Substitutions in a minibinder directed at a Bacillota restriction endonuclease

The target was a restriction endonuclease from Bacillota, possibly a single domain of it, with the sequence: MNTFNEKSLKNYIDEAIDKLYKNDSHLIRCVNEEDKSKNKYHVSERSIVSRFGIYFEECRLKFFSEYDLDIEYNRDIYDCKRLAGKPVIPDLILHKRGTNENNLLVLEFKTWWNRDQNNDINKIKGLKKEYGYRYGAVILIGKTRNDCKVNWI

The starting design was a 92-residue minibinder with the sequence: GEEDSAEVKLKDKDKYLKVDKEKITGEEAYALIIFYKDKKGRPMLRNVGYAYLKDGKLILTKRARKLSEEERKIYIELLKKVLKKDVEIEYE

This is the structural model for those sequences.
């Protein structure tokens, strides 16, 4: 009956995060604990999202094969997606290319070293309202795996 | 939870129409959902739109304008069931 819910999606998200920390810890925790002045540059959020997407694609192939997974997808069929007239690009989505009828999931990512005050919550609310994403979450990529959080919007 | 949702199966269409209360705070909102199967029998979800409570009325979002009259009547009954009261409906 209902094969899609937050619990199932969270389990798959957590599995991808587990792999991210198991395989790509240097990407996330490239920090000098003895001299914090050397922590001037971190790997970009985009790199982390890309690695997450590789692991999440494994889940898509098994459980959501009817859906497309895209990172930084900038299309509303023929044009870009917009909220209040401004172009928006979601970090990661599960959808079907070429339509807005099957927008299943939208994820936005924040990292522990870049905690700016952007409007991720309002962005996801807008994408759900205007483009019909059923599930949306802000994923906090913490310094350690235990600091990670999935905040459903 | 189940207390924040209602659904009905449409036997002749092999699909379910469902209302789910949103978990995110701010405004009380309800997702209008269709579950169905594609031509290969794979489960699919369509989020038809939202209903939110504002100034004593339920406001259906623009996406919900695509609902047929029959589908709209079904969602209104599902929303009445979840809210446990009669509701006045408007479109955004």
């Amino acid at each position: 009956m209902n094969t899609f819910n937050e619990k199932s999606l969270k389990n798959y998200i957590d599995e991808a995060i587990d792999k991210l920390y198991k395989n790509d810890s240097h990407l996330i925790r490239c920090v000098n604990e003895e001299d914090k002045s050397k922590n001037k540059y971190h790997v970009s959020e985009r790199s982390i999202v890309s690695r997450f997407g590789i692991y999440f694609e494994e889940c898509r192939l098994k459980f959501f094969s009817e859906y497309d997974l895209d990172i930084e997808y900038n299309r509303d069929i023929y044009d870009c997606k917009r909220l209040a007239g401004k172009p928006v690009i979601p970090d990661l989505i599960l959808h079907k290319r070429g339509t807005n009828e099957n927008n299943l999931l939208v994820l936005e990512f924040k990292t522990w070293w870049n905690r700016d005050q952007n409007n991720d919550i309002n962005k996801i609310k807008g994408l759900k309202k205007e483009y019909g994403y059923r599930y949306g979450a802000v994923i906090l990529i913490g310094k350690t795996r235990n600091d990670c959080k999935v905040n459903w919007i | 939870g189940e207390e924040d949702s209602a659904e009905v199966k449409l036997k002749d269409k092999d699909k379910y129409l469902k209302v789910d209360k949103e978990k995110i705070t701010g405004e009380e909102a309800y997702a209008l959902i269709i579950f169905y199967k594609d031509k290969k029998g794979r489960p699919m979800l369509r989020n038809v739109g939202y209903a939110y409570l504002k100034d004593g009325k339920l406001i259906l979002t623009k996406r919900a304008r695509k609902l047929s009259e029959e589908e709209r009547k079904i969602y209104i009954e599902l929303l009445k069931k979840v809210l446990k009261k009669d509701v006045e409906i408007e479109y955004e």

All structures and effects on binding described here were computed, and none was tested by experiment.

1. In the E22R/F35L/E92D mutant, the interaction with the target was predicted to be greatly weakened relative to the starting design. The mutant could not be placed reliably on the target. Originally, binder Glu22, on strand 2, formed salt bridges with target Lys128 and Arg134, binder Phe35 lay against target Asn2, and binder Glu92 paired with target Lys129. An arginine facing basic residues may have been repelled, although its effect could not be separated from the other substitutions. The starting design remained the working design.

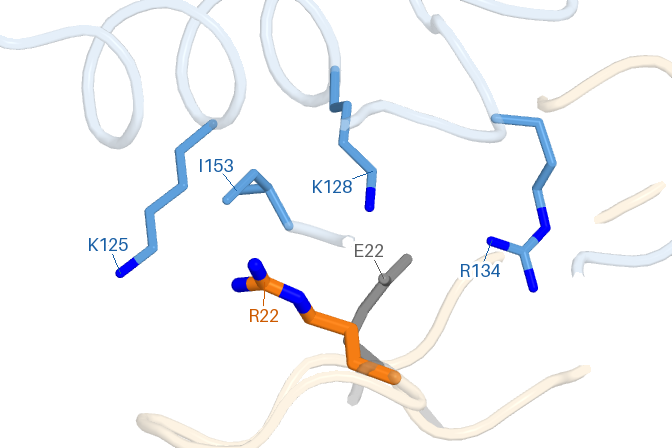
E22R laid onto the earlier pose near target Lys125, Lys128, Arg134 and Ile153, with the old side chain in gray, the new one in orange and target residues in blue. The close-ups each come from a single predicted structure, whose polar contacts are dashed; the discussion ignores those that don't recur across predictions.

2. Under R46F, binding was computed to be strongly disfavoured. Binder Arg46, on strand 4, had rested against target Glu101 and formed a salt bridge with it, whereas the mutant gave no dependable model of the complex. Phenylalanine offers bulk without charge, which probably suited this acidic, polar loop poorly. Arginine was kept.

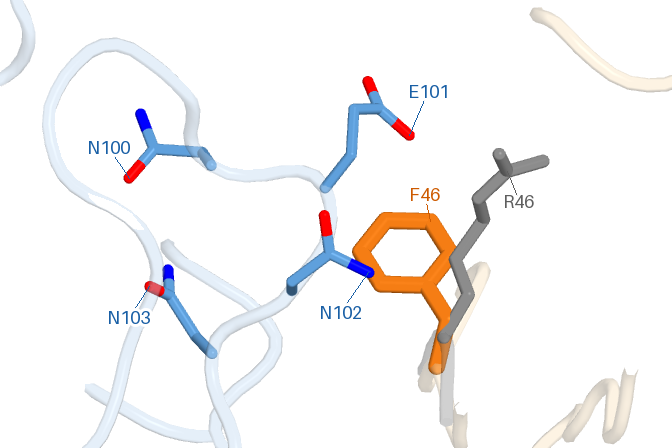
R46F beside target Asn100, Glu101, Asn102 and Asn103.

3. When T25S/R42M/L45I was applied, the interaction was expected to weaken. In the binder, Ser25 made fuller contact with target Lys125 than threonine had, and Met42 preserved the contact with target Glu66. Binder Ile45 kept its backbone hydrogen bonds to target Tyr67 and Asn102 and its contact with Phe4, but no longer reached Leu104 or Arg134. Isoleucine branches closer to the backbone than leucine and may have filled this site less well, though it was not tested alone. The mutant was discarded.

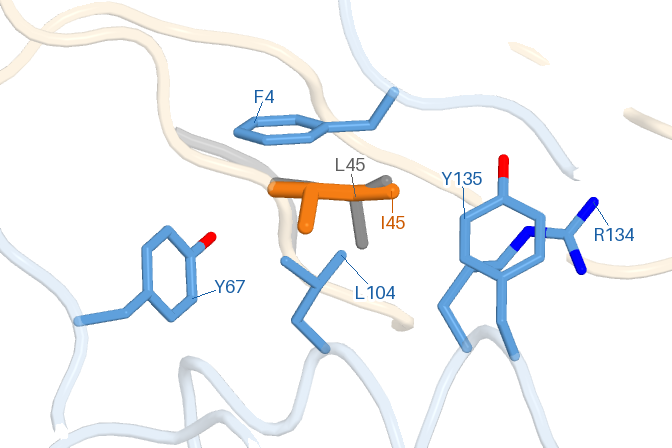
L45I among target Phe4, Tyr67, Leu104, Arg134 and Tyr135.

4. In the E22Q/F35M/R63V mutant, the predicted interaction was much weaker, and the binder's position was uncertain. Glutamine removed the charge with which binder Glu22 had engaged target Lys128 and Arg134, while methionine replaced the ring next to target Asn2. Binder Arg63, on helix 1, had hydrogen-bonded to the backbone of target Asn100 and lain along Tyr131 and Gly132, a span that valine is presumably too short to cover. Any of these changes could have contributed, and none was retained.

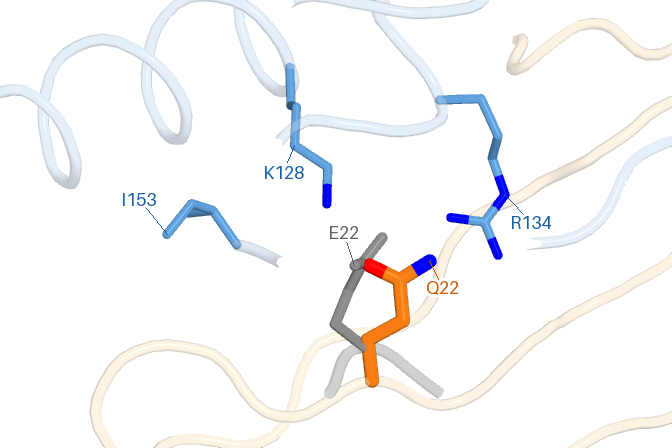
E22Q laid onto the earlier pose, with target Lys128, Arg134 and Ile153.

5. Under K18F, binding was predicted to be disfavoured. Binder Lys18, on strand 2, had made no consistent contact, and the phenylalanine reached target Asn2. However, binder Ile24 lost contact with target Ile153, and binder Asn47 with target Arg134. A ring against a small polar side chain seemingly offered too little to offset shifts elsewhere, and lysine was kept.

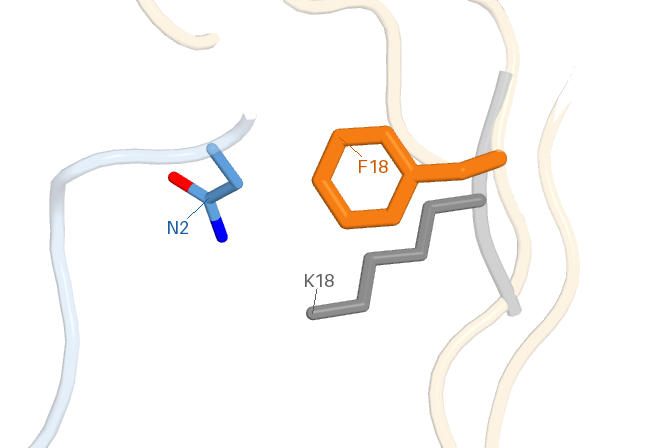
K18F near target Asn2.

6. When D20E/D38W/K66E was applied, the modelled interaction weakened sharply, leaving no trustworthy arrangement of the chains. Binder Asp20 had formed a salt bridge with target Arg134, which the longer glutamate might have disturbed. Binder Asp38 had only grazed target Glu66, and tryptophan added considerable bulk there. Binder Lys66 had paired with target Glu101, so its charge reversal plausibly turned attraction into repulsion. The individual effects were unresolved, and the working design stood.

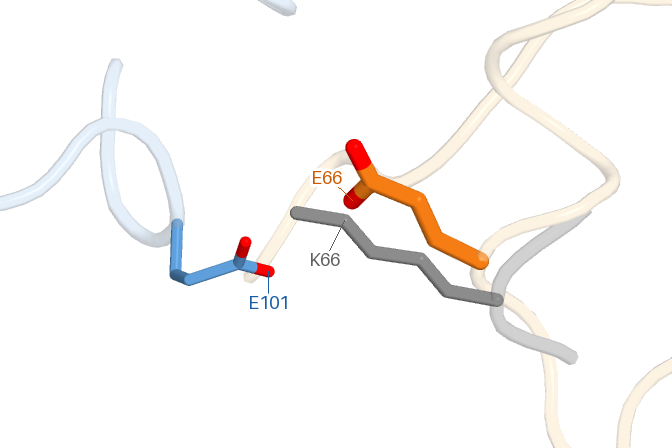
K66E laid onto the earlier pose, opposite target Glu101.

7. In the Y52Q mutant, the interaction was predicted to be essentially preserved. Binder Tyr52, on strand 4, had only brushed target Lys129, and glutamine made no lasting contact. Binder Ile24 also parted from target Ile153. Neither contact appeared to contribute much, but with no gain the substitution was not adopted.

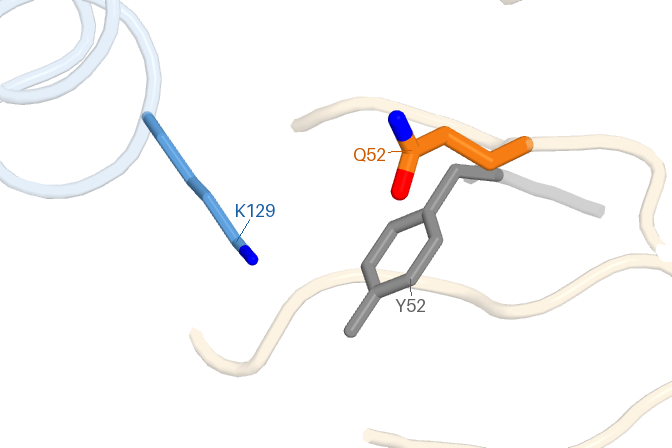
Y52Q near target Lys129.

8. Under A31S/M44H/R63N, binding was computed to be heavily disfavoured, and no reliable complex emerged. Binder Ala31 had sat against target Arg134, and binder Met44 had nestled among target Glu66, Tyr67, Lys96 and Asn102. A rigid histidine may have fitted that space less readily than flexible methionine, while asparagine lacked the reach and charge of binder Arg63. The cause could not be isolated, and all were dropped.

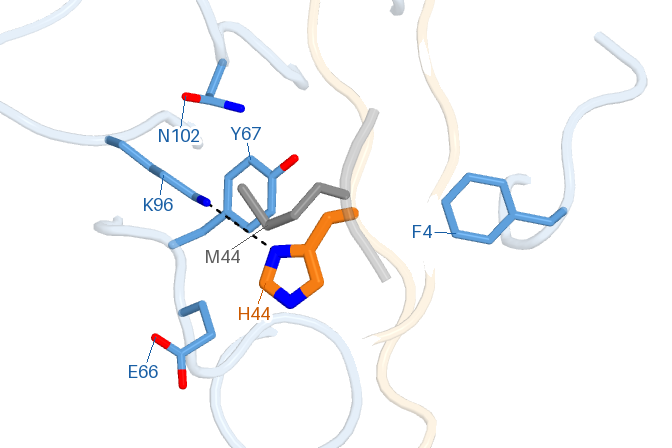
M44H among target Phe4, Glu66, Tyr67, Lys96 and Asn102.

9. When I33V was applied, the interaction was expected to strengthen greatly. Binder Ile33, on strand 3, had pressed against target Arg134, whereas valine scarcely met it, and binder Ile24 lost its contact with target Ile153. These losses did not explain the gain. One possibility is that valine, which suits strands as isoleucine does but is a carbon smaller, let the binder settle more comfortably around Arg134. This mutant became the working design.

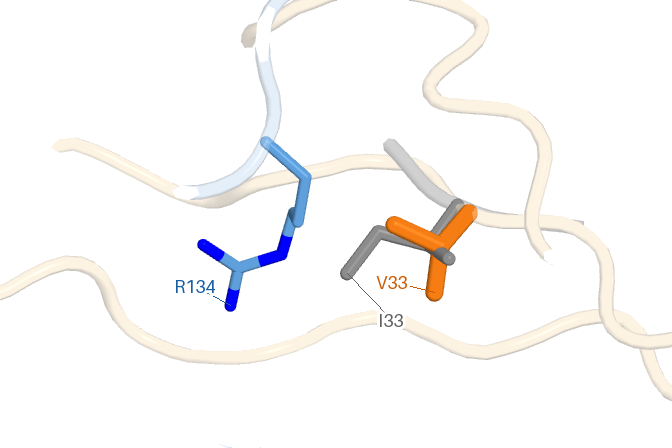
I33V beside target Arg134.

10. In the R46I mutant, the interaction was predicted to be far weaker than in the new working design. Binder Arg46 had lain against target Glu101, though without a salt bridge in this model, while isoleucine only skimmed Glu101 and Asn102. The backbone hydrogen bond between binder Thr25 and target Lys125 also disappeared. Together with R46F, this suggested that the site favoured a long, basic side chain over a hydrophobic one. Arginine stayed.

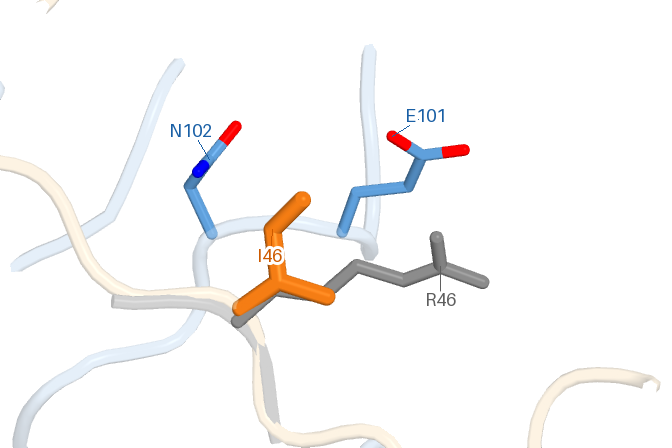
R46I beside target Glu101 and Asn102.

11. Under T61M, predicted binding was strongly disfavoured. Methionine at this binder loop position touched target Lys129 as threonine had, and binder Ile24 gained contact with the same lysine. Elsewhere, binder Thr25 lost its backbone hydrogen bond to target Lys125, binder Pro43 left target Phe4, and binder Asn47 lost its hydrogen bond to the backbone of target Tyr133. The larger side chain may have nudged the whole binder out of alignment, and it was rejected.

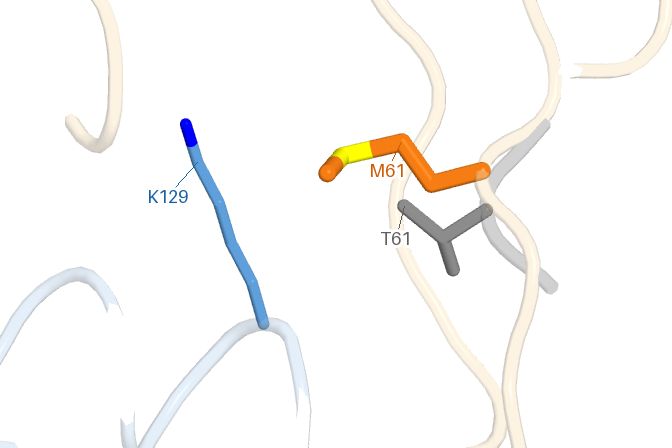
T61M against target Lys129.

12. When I24V/D38E/R63K was applied, the computed interaction weakened severely, and the binder adopted no well-defined position. Valine shortened binder Ile24, which had contacted target Lys125. Binder Asp38 now lay close to the like-charged target Glu66, and glutamate preserved that potential repulsion. Lysine kept the charge of binder Arg63 but lacked the flat guanidinium group that may have suited the target surface at Asn100, Tyr131 and Gly132. No single substitution could be blamed, and none was carried forward.

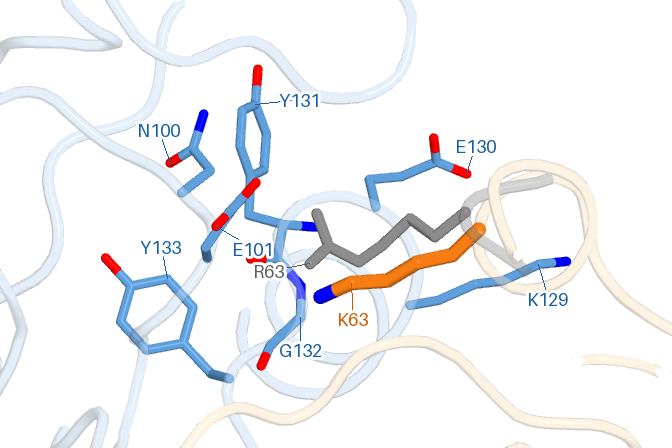
R63K laid onto the earlier pose, with target Asn100, Glu101 and the stretch from Lys129 to Tyr133.

13. In the M44Q mutant, the interaction was predicted to be weakened. Binder Gln44 formed hydrogen bonds with target Glu66 and Lys96 and still rested against Glu66, but gave up methionine's contacts with Tyr67 and Asn102. Binder Asn47 also lost its hydrogen bond to the backbone of target Tyr133. The new polar bonds apparently did not repay the loss of a snug, nonpolar fit, so methionine was retained.

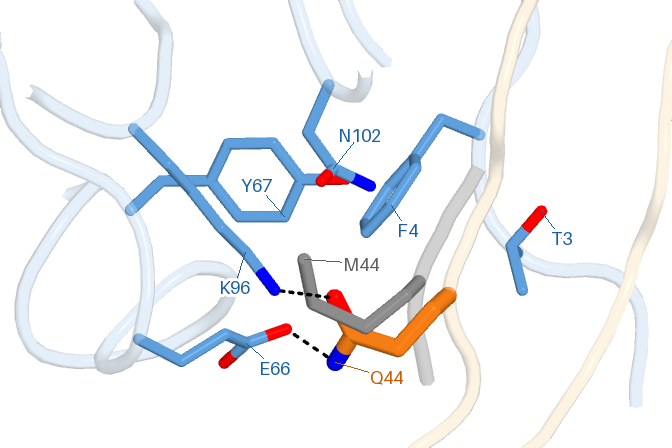
M44Q among target Thr3, Phe4, Glu66, Tyr67, Lys96 and Asn102.

14. Under F35V/D38N/Y52F, binding was computed to be favoured. Binder Val35 maintained the contact that Phe35 made with target Phe4 in the working design. Binder Asn38 replaced a like-charge encounter with a hydrogen bond to target Glu66, and binder Phe52 sat more fully against target Lys129 than tyrosine had. Salt bridges appeared between binder Lys40 and target Glu66 and between binder Glu27 and target Lys125, while binder Thr25 exchanged its backbone hydrogen bond to Lys125 for close packing. Binder Tyr50 lost contact with target Lys129, and binder Arg63 lost its hydrogen bond to target Asn100. Relief of repulsion at Glu66 was a plausible contributor, but no mutant isolated it. All three substitutions entered the working design.

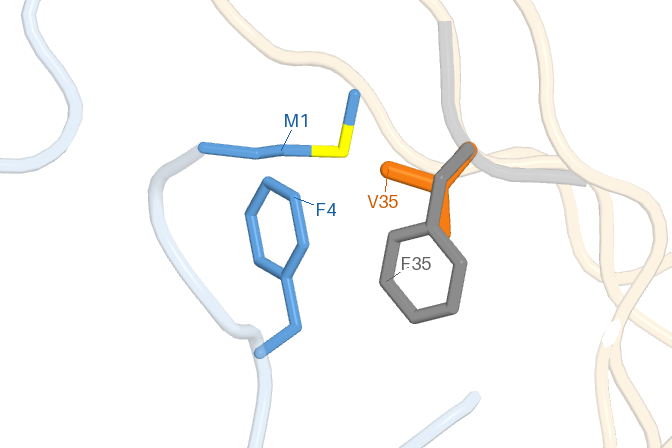
F35V near target Met1 and Phe4.

15. When R46I was applied to this updated design, the interaction was expected to weaken greatly. Binder Arg46 had both touched target Glu101 and formed a salt bridge with it, whereas isoleucine made only marginal contact with Glu101 and Asn102. Binder Arg63 moved from target Gly132 to Glu130, and the salt bridges from binder Glu27 to target Lys125 and binder Glu92 to target Lys129 were lost. Arg46 thus appeared to help position the wider interface, and it was kept.

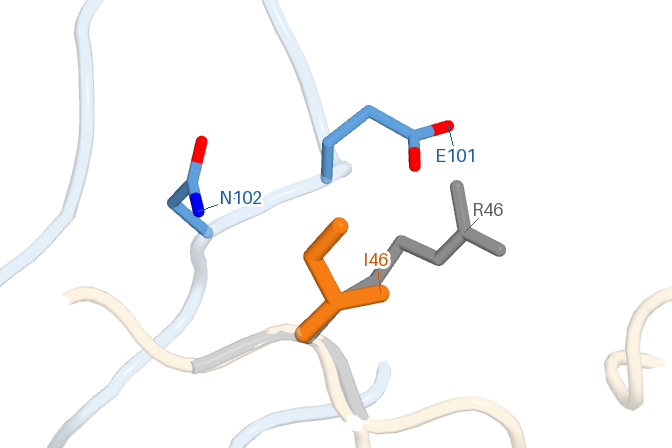
R46I in the updated design, beside target Glu101 and Asn102.

The best design overall carried I33V/F35V/D38N/Y52F. It had a confidently modelled interface and was predicted to bind far better than the starting design. Its sequence was: GEEDSAEVKLKDKDKYLKVDKEKITGEEAYALVIVYKNKKGRPMLRNVGYAFLKDGKLILTKRARKLSEEERKIYIELLKKVLKKDVEIEYE

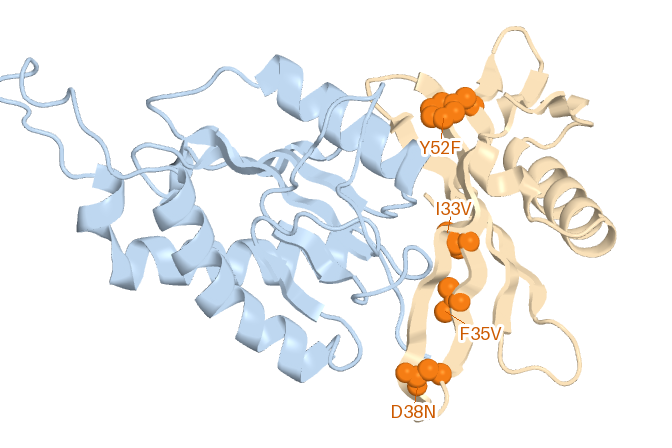
The final complex, with the target in pale blue, the binder in pale orange and the side chains that differ from the start as orange spheres.

Taken together, the predictions favoured an interface built on binder strand 4. Its best-supported requirements were a flexible, nonpolar methionine at position 44, against target Glu66, Tyr67, Lys96 and Asn102, and an arginine at 46, facing target Glu101. Leu45, Asn47 and Tyr50 supplied hydrogen bonds involving the target backbone, with leucine apparently filling the space by target Phe4, Leu104 and Arg134. Compact side chains were preferred at binder position 33, where valine sat near target Arg134, and at 61, where threonine met target Lys129.

Evidence from combined substitutions was less direct, but favoured acidic binder residues at 20, 22 and 92 opposite the target's basic Lys128, Lys129 and Arg134, a neutral hydrogen-bonding residue at 38, and arginine at 63. Valine at 35 and phenylalanine at 52 were compatible with the best predicted binding. The models argued against hydrophobic replacements for binder Arg46, a polar replacement for Met44, added bulk at positions 18 and 61 and, more tentatively, any charge placed opposite a like charge on the target.